Scientist: The target is a DUF1902 domain-containing protein from Bosea sp., with this sequence: MDSKLALRVFVSHDAANSVWFVVESDIPGLNVEAPSLDALVEAVTDLAPDLIGDNMRDRDRASSEIAISIRHQLTVKPLQAA

The starting binder is a nanobody, numbered sequentially along its chain: QVQLQESGGGLVQAGGSLRLSCAVSGIIFSSYKLYWYRQAPGKQRELVAIIYIEGGLNYADSAKGRFTISRDNTKNTVYLQMDNLKPEDTAVYYCNADLDEGEYWGQGTQVTVSS

This is the structural model for those sequences.
Amino acid sequence: MDSKLALRVFVSHDAANSVWFVVESDIPGLNVEAPSLDALVEAVTDLAPDLIGDNMRDRDRASSEIAISIRHQLTVKPLQAA
Amino acid sequence: QVQLQESGGGLVQAGGSLRLSCAVSGIIFSSYKLYWYRQAPGKQRELVAIIYIEGGLNYADSAKGRFTISRDNTKNTVYLQMDNLKPEDTAVYYCNADLDEGEYWGQGTQVTVSS
Repeated sequence: MDSKLALRVFVSHDAANSVWFVVESDIPGLNVEAPSLDALVEAVTDLAPDLIGDNMRDRDRASSEIAISIRHQLTVKPLQAA
Repeated sequence: QVQLQESGGGLVQAGGSLRLSCAVSGIIFSSYKLYWYRQAPGKQRELVAIIYIEGGLNYADSAKGRFTISRDNTKNTVYLQMDNLKPEDTAVYYCNADLDEGEYWGQGTQVTVSS
């Protein structure tokens, strides 16, 4: 059993209020808010096993380990090449 | 001995607000994540909100956007601010700490939301 199930957790940062929060995830019931990305990771790591077991019965139970990808998308403008 | 004492419940009309408190003794309060649960008549106890040691929060879908969990480590107290209350929020509310041994439950505090 070497296949890995990867579940995505999309996060955003509200800099005005100094809060990281889950915008959308593959894990139902995951509605985390946190003052830092480290605190968000703590909460996700703690909750995910129970939420996966409770809410994702037959879909993702084949894997012995489940990977969680925490994603925050940034937009930048590249410097102009010389 | 761990002791949990919930308070702040009462009767309120729909759309109203309540603030629940839970005083905790018998543990090093700042070292534990804390929970609010509720149990309506004829239903199983359900998780409402979590507050983690490092300040992370999680809310059940039914509570998101209306309820706010917080803690005051100097008073060994966890709070649940409940806004825009609905009749389906009617339940006995319990706090809990993530303890390694057994489950400890207080008497809870009754919240009744009338339409």

Where do they meet?

Colleague: The structures and binding outcomes here are all computed, and none is a measurement. The target offers a helical face bearing Ala39, Glu42, Ala43, Asp46 and Leu47, beside a strand running from Val32 to Ala34 and the loop residue Asn31.

The binder mostly uses CDR2. Its Tyr52 lies against Ala43 and hydrogen bonds to Asp46, Ile50 touches Leu47, and Glu54 sits close to the like-charged Glu42. Binder residues 57 to 59 follow the target's strand. Lys33 in CDR1 forms a salt bridge with Asp46, while framework residues Asp61 and Lys64 meet Asn31.

Scientist: Take that design as the reference. Does the binder mutation Gly56→Ala do anything to binding?

Colleague: Yes, it is predicted to strengthen it. Gly56 only grazes the target around Glu33, Ala34, Pro35 and Ala39, whereas the new methyl group rests on Ala34, plausibly filling a small gap. Elsewhere, the binder's Lys64 gains a hydrogen bond to Asn31 and its Glu54 stops pressing on Glu42. The reference now carries Ala56.

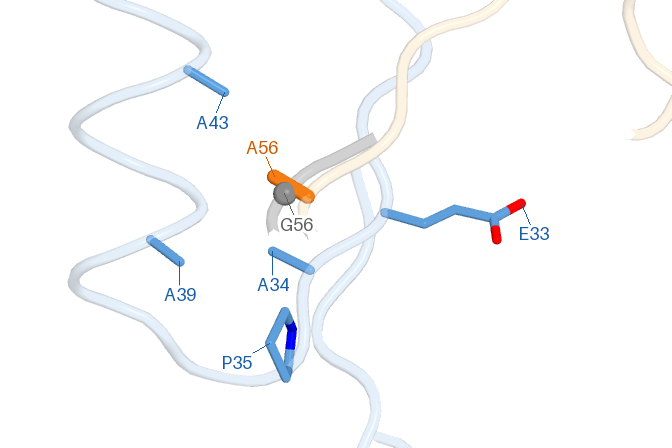
Gly56→Ala near target Ala34, Pro35 and Ala39, with the old side chain in gray, the new one in orange and target residues in blue. These views use one predicted model apiece and draw its polar contacts as dashes; the description keeps to bonds found in a majority of the models.

Scientist: Is the Ala56→Tyr variant a poorer binder than the reference?

Colleague: Yes, a far poorer one in the prediction. The ring keeps the Ala34 contact and reaches the target's Glu42 and Ala43, but the binder's Tyr52 loses its packing against Ala43 and Asp46, and Ile50 comes off Leu47. Tyrosine seems to crowd its neighbours away from the helix, so Ala56 stays.

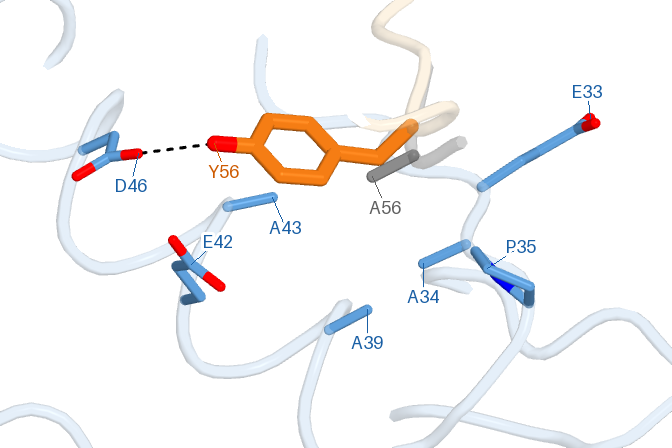
Ala56→Tyr with target Ala34, Glu42, Ala43 and Asp46.

Scientist: Say what Tyr52→His does to the interaction.

Colleague: It loosens the modelled interaction. Tyrosine covers the target's Ala43 and Asp46 and hydrogen bonds to the latter, while histidine only brushes Asp46. The binder's Ile50 also loses Leu47. The smaller ring probably lacks the reach for this spot.

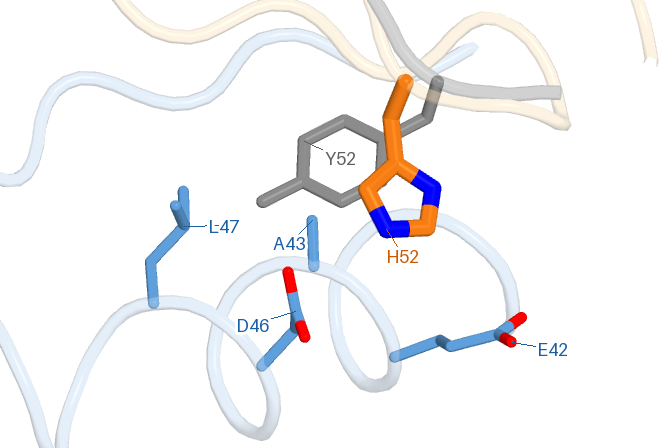
Tyr52→His with target Ala43, Asp46 and Leu47.

Scientist: Is Leu57→Phe likely to hurt the interaction?

Colleague: Yes, it likely hurts it. Both residues make the same main-chain hydrogen bond with the target's Glu33, and the ring adds no contact. The contacts don't explain the loss.

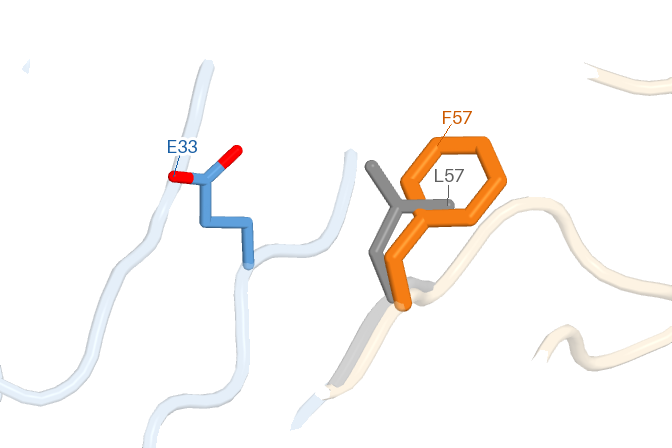
Leu57→Phe beside target Glu33.

Scientist: Would Gly55→Trp be a step backward?

Colleague: Yes, predicted binding worsens sharply. Gly55 lies lightly against the target's Glu33 and Pro35, and tryptophan, for all its size, only skims Pro35. That small change says little about the cause. Perhaps the loop needs a backbone shape that glycine adopts more easily.

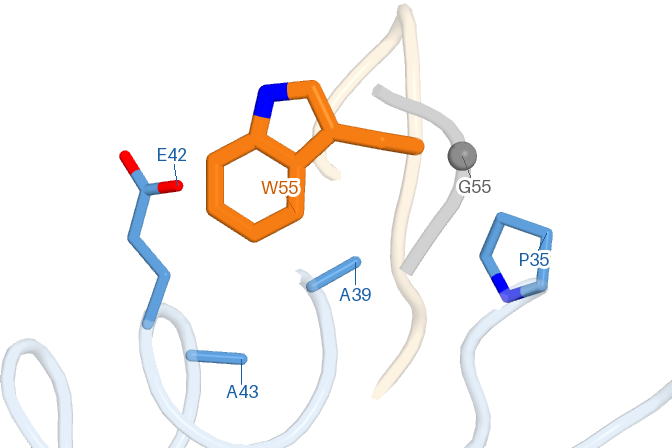
Gly55→Trp with target Pro35, Ala39, Glu42 and Ala43.

Scientist: What's the effect of Tyr59→Asn?

Colleague: Positive, by prediction. The backbone at 59 hydrogen bonds to the target's Asn31 with either side chain. Nearby, the binder's Leu57 now settles against Glu33, though Ile50 loses its packing with Leu47. The smaller residue may let this stretch sit better along the strand, but the contacts give no firm reason. Asn59 joins the reference.

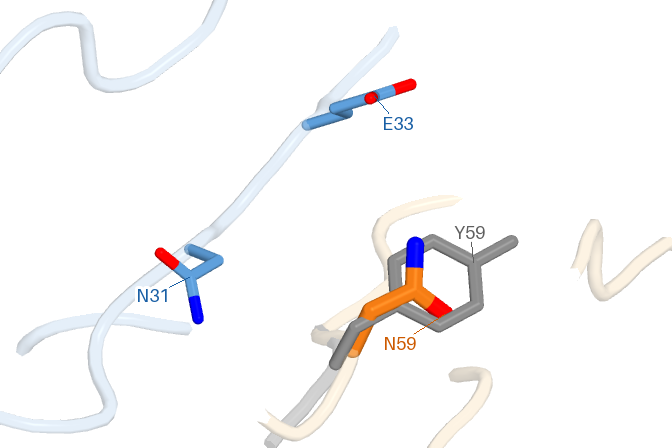
Tyr59→Asn with target Asn31 and Glu33.

Scientist: Does Tyr52→Trp change binding at all?

Colleague: Not really, it is computed to be neutral. Tryptophan keeps the contacts with the target's Ala43 and Asp46, hydrogen bond included, and extends to Leu47. The binder's Ile50 regains Leu47, while Ala56 loses a contact it has with Ala39 in the reference. Either large aromatic with a hydrogen bond donor seems to serve. The reference keeps Tyr52.

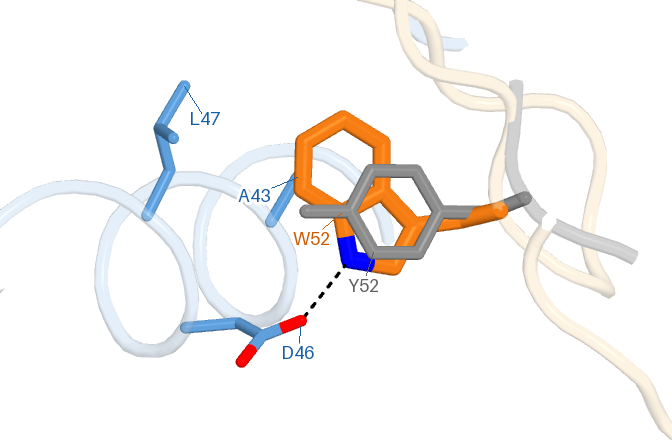
Tyr52→Trp with target Ala43, Asp46 and Leu47.

Scientist: Does Asn58→Asp give a poorer binder than the reference?

Colleague: Yes, it is predicted to be much poorer, with no reliable placement on the target. Asn58 hydrogen bonds to the target's backbone at Gly29, Asn31 and Val32 and lies against Val32 and Leu47. Aspartate has nearly the same shape, but it cannot donate hydrogen bonds and would bring a charge among carbonyls and nonpolar groups, which is probably costly.

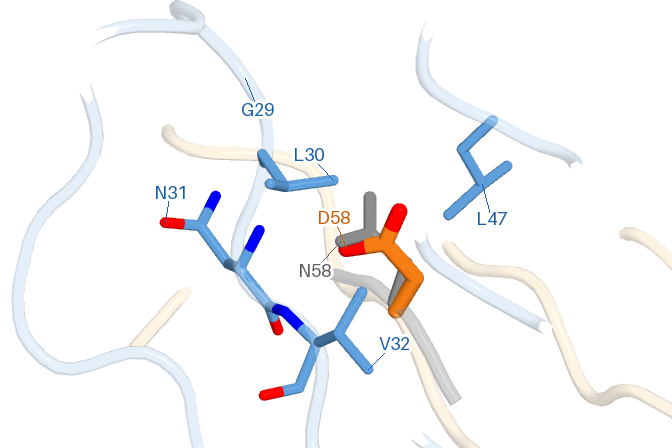
Asn58→Asp, laid onto the earlier design's pose, with target Gly29, Asn31, Val32 and Leu47.

Scientist: What does Ile50→Val/Tyr52→Asn/Gly55→Ser/Asn58→Val do to the interaction?

Colleague: It greatly loosens it in the prediction, leaving the binder's position uncertain. Ile50 and Gly55 have only glancing contact in the reference, but Tyr52 holds the target's helix and Asn58 its strand. Replacing both is a plausible cause, although this trial cannot separate the mutations.

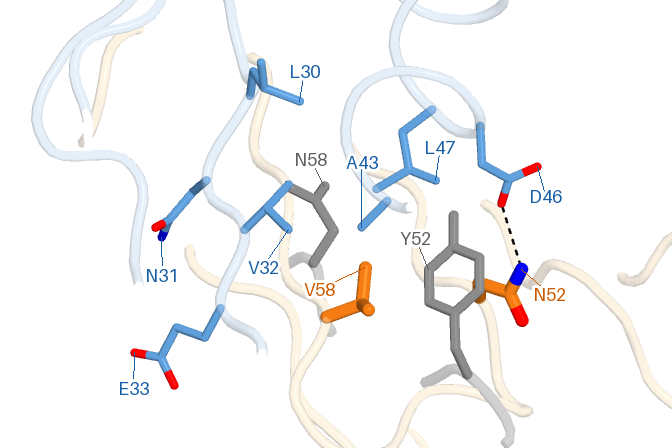
Asn58→Val and Tyr52→Asn with target Asn31, Val32, Ala43, Asp46 and Leu47.

Scientist: Should I expect Tyr52→Trp/Ile53→Thr/Glu54→Tyr/Asn58→Phe to hurt?

Colleague: No, it is expected to help. Trp52 lies on the target's Ala43 and Leu47 and retains the hydrogen bond to Asp46. Tyr54 removes the negative charge beside Glu42, spreads over Ala39, Glu42 and Ala43, and hydrogen bonds to the Ala43 backbone. Phe58 gives up asparagine's hydrogen bonds but sets a nonpolar ring against Val32 and Leu47. Position 53 has no steady contact either way. The binder's Asn59 also gains a main-chain hydrogen bond with Asn31, while Ala56 loses Ala39.

Trp52 alone is neutral, so charge relief at 54 and hydrophobic packing at 58 are plausible contributors, but neither is isolated. All four mutations enter the reference.

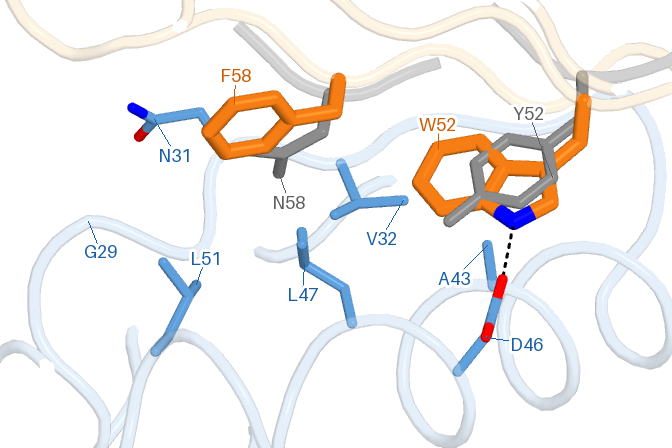
Asn58→Phe and Tyr52→Trp with target Val32, Ala43, Asp46, Leu47 and Leu51.

Scientist: Would Leu57→Val set this binder back?

Colleague: No, the prediction is more like standing still. Valine loses leucine's packing against the target's Glu33 but keeps the main-chain hydrogen bond. That packing therefore looks dispensable, though the phenylalanine result shows that the side chain still matters. Leu57 stays.

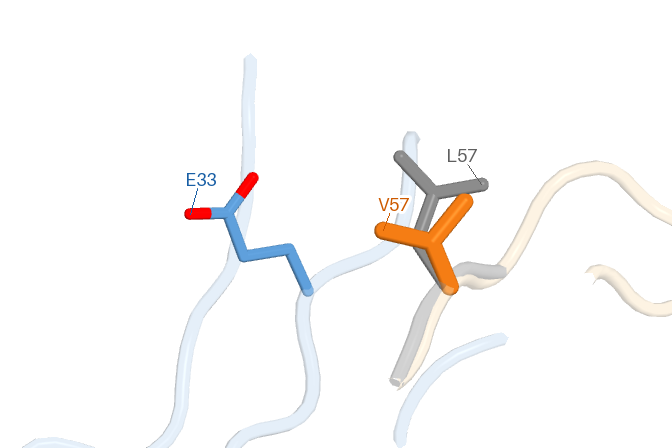
Leu57→Val beside target Glu33.

Scientist: What's the effect of Trp52→Val?

Colleague: Negative, and strongly so in the prediction, which yields no dependable bound arrangement. Valine is presumably too short to span the target's Ala43 and Leu47, and its side chain has no donor for Asp46.

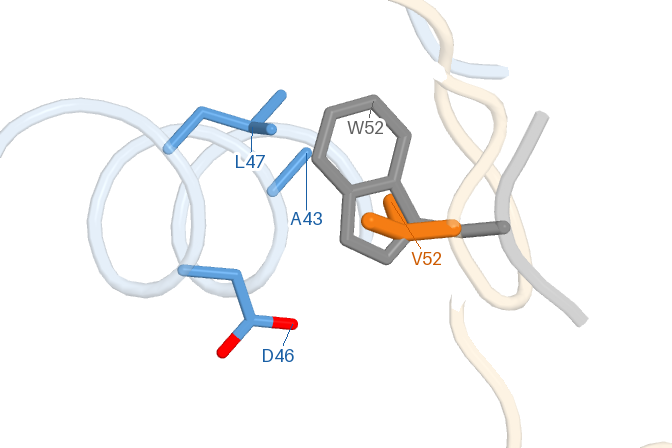
Trp52→Val with target Ala43, Asp46 and Leu47.

Scientist: Does Lys33→Asn/Trp52→Leu/Tyr54→Phe/Leu57→Phe do anything to binding?

Colleague: Yes, it weakens predicted binding severely, and the binder has no convincing position. The mutations remove the charge of Lys33 and the donor of Trp52, both partners of the target's Asp46. They also delete the Tyr54 hydroxyl and bring back Phe57, unfavorable in its own trial. Leaving Asp46 unpartnered may matter, but the blame cannot be divided.

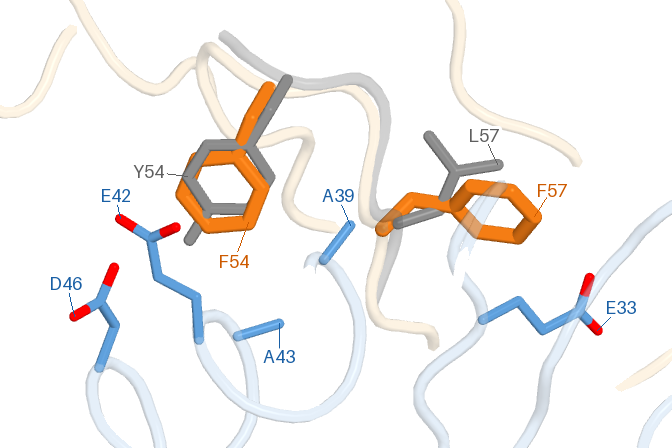
Tyr54→Phe and Leu57→Phe with target Glu33, Ala39, Glu42, Ala43 and Asp46.

Scientist: Is Tyr54→Arg/Leu57→Ser/Phe58→Leu/Asn59→Arg a poorer binder than the reference?

Colleague: Yes, it is modelled as poorer, despite some new contacts. Arg59 forms a salt bridge with the target's Glu33. Arg54 stays against Ala39 and Glu42, with a backbone hydrogen bond to Glu42, but loses Ala43. The binder's Thr53 also bonds to Glu42, and Trp52 gains packing on Glu42 and Asp46.

On the other side, Ser57 keeps only its main-chain bond to Glu33, Leu58 touches Val32 without reaching Leu47, and the target's Asn31 loses its hydrogen bonds with binder residues 59, 61 and 64. The gains apparently don't repay those losses, so the reference stands.

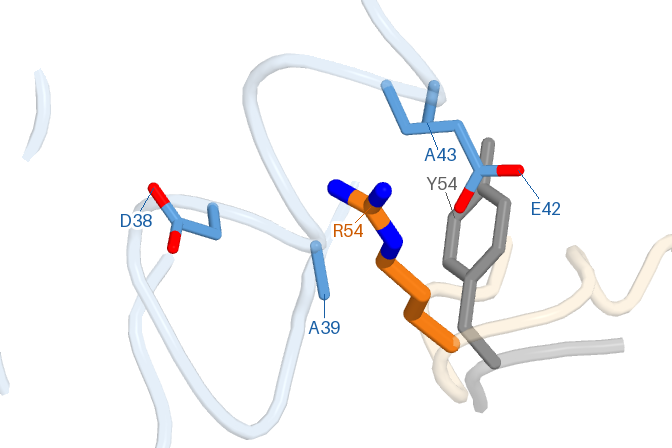
Tyr54→Arg with target Asp38, Ala39, Glu42 and Ala43.

Scientist: Say what Trp52→Ile does to the interaction.

Colleague: It loosens the computed interaction a great deal. Isoleucine just grazes the target's Ala43, with no Leu47 contact or Asp46 hydrogen bond, and the binder's Phe58 slips off Val32. As with valine, being hydrophobic seems insufficient here.

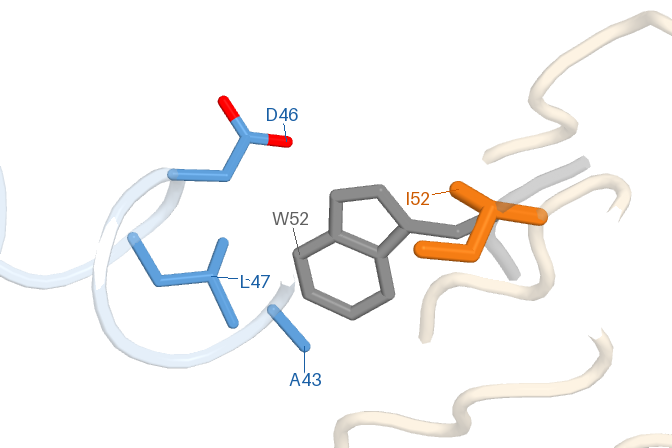
Trp52→Ile with target Ala43, Asp46 and Leu47.

Scientist: Is Tyr54→Phe/Gly55→Ala/Phe58→Gly/Asn59→Gln likely to hurt?

Colleague: Yes, it likely hurts badly, and no trustworthy complex emerges. Gly58 removes the whole side chain that covers the target's Val32 and Leu47, making it a natural suspect. However, the Tyr54 hydroxyl also goes, the loop loses its glycine at 55, and the residue at 59 beside Asn31 grows longer, so no single cause is established.

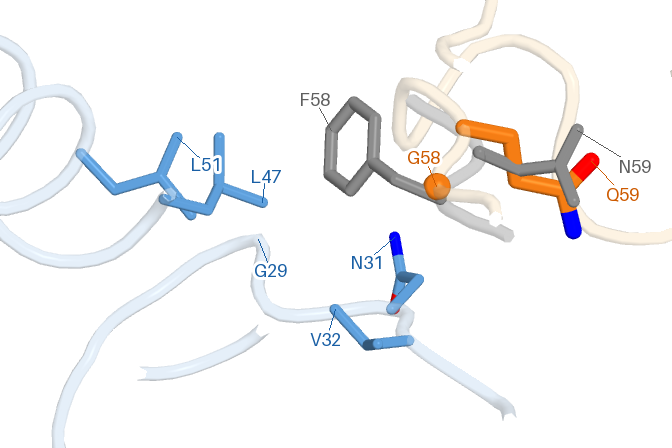
Phe58→Gly and Asn59→Gln, laid onto the earlier design's pose, with target Asn31, Val32, Leu47 and Leu51.

Scientist: Would Trp52→Arg/Tyr54→Met/Phe58→Gln/Asn59→His be a step backward?

Colleague: Yes, a large one in the prediction, again without a reliable bound position. Arginine could in principle pair with the target's Asp46, but the variant gives up the rings that cover the helix and Val32, and also changes the residue beside Asn31. Flexible, mostly polar replacements probably suit that surface poorly, though their separate effects are unknown.

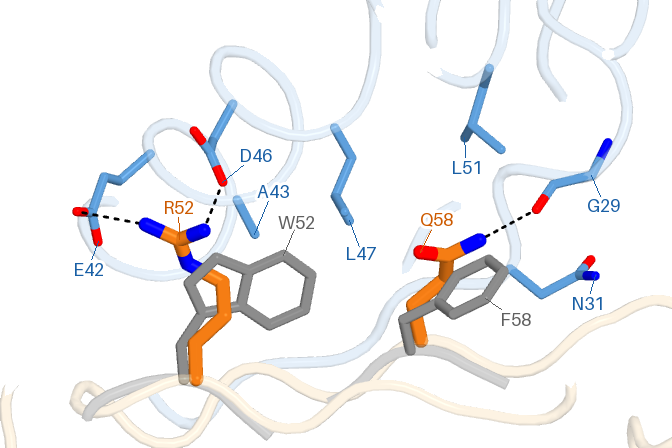
Phe58→Gln and Trp52→Arg with target Asn31, Ala43, Asp46, Leu47 and Leu51.

Scientist: A verdict on the effect of Phe58→Val?

Colleague: Negative. The predicted loss is large, and the binder can no longer be placed with any certainty. Valine probably cannot bridge the target's Val32 and Leu47 as phenylalanine does, nor can it offer the hydrogen bonds that asparagine makes there.

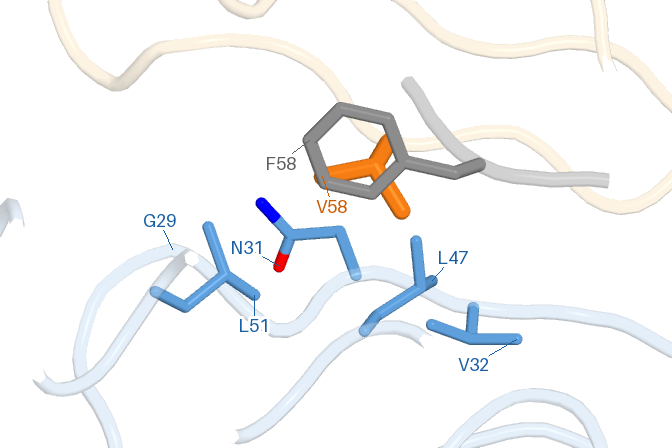
Phe58→Val with target Asn31, Val32, Leu47 and Leu51.

Scientist: Does Tyr54→Val do anything to binding?

Colleague: Not really, it is predicted to be neutral. Valine still touches the target's Ala39 and Glu42 but loses Ala43 and the hydrogen bond to its backbone, while the binder's Trp52 gains packing against Asp46. So the ring and hydroxyl appear optional. What tyrosine and valine share is an uncharged side chain beside Glu42. The reference keeps Tyr54.

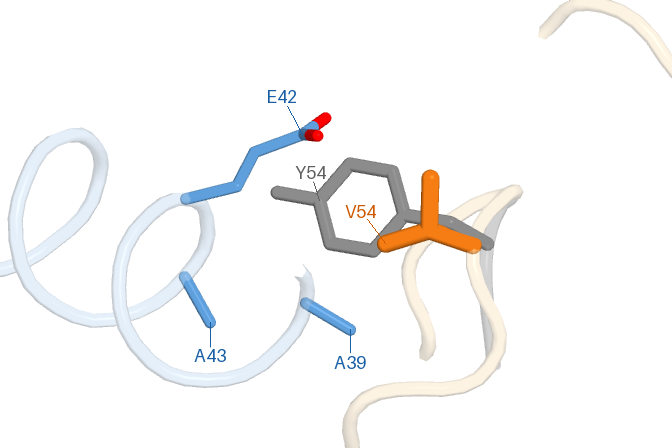
Tyr54→Val with target Ala39, Glu42 and Ala43.

Scientist: Which design is best overall?

Colleague: The one carrying Tyr52→Trp/Ile53→Thr/Glu54→Tyr/Gly56→Ala/Asn58→Phe/Tyr59→Asn. It is predicted to bind far better than the start, with a confidently modelled interface. Its sequence is: QVQLQESGGGLVQAGGSLRLSCAVSGIIFSSYKLYWYRQAPGKQRELVAIIWTYGALFNADSAKGRFTISRDNTKNTVYLQMDNLKPEDTAVYYCNADLDEGEYWGQGTQVTVSS

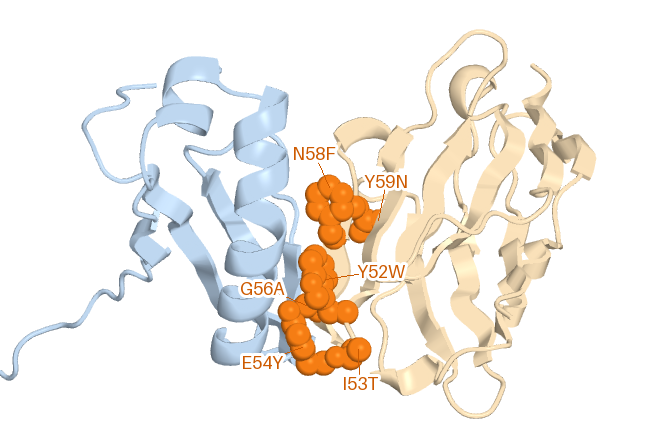
The whole final complex, with the target in pale blue, the binder in pale orange and side chains that differ from the start as orange spheres.

Scientist: So what does this target want from a binder?

Colleague: The predictions favor a CDR2 that covers the helix while following the neighbouring strand, with binder positions 52 and 58 carrying much of the interface. At 52 they favor tryptophan or tyrosine, large enough to cover the target's Ala43 and able to donate a hydrogen bond to Asp46, which also pairs with the binder's Lys33. At 58 they favor phenylalanine across the target's Val32 and Leu47, with hydrogen-bonding asparagine workable in the earlier designs.

Around those, they favor an uncharged residue such as tyrosine or valine at 54, glycine at 55, a small alanine at 56, leucine or valine at 57, and asparagine over tyrosine at 59. The main-chain bond to the target's Glu33 and the hydrogen bonds to Asn31, including those from the binder's Asp61 and Lys64, look worth preserving.

They disfavor histidine, valine or isoleucine at 52, aspartate or valine at 58, and the bulky rings tried at 55, 56 and 57. A new salt bridge is also no guarantee of better predicted binding when it comes with lost contacts at the target's Asn31 and Leu47.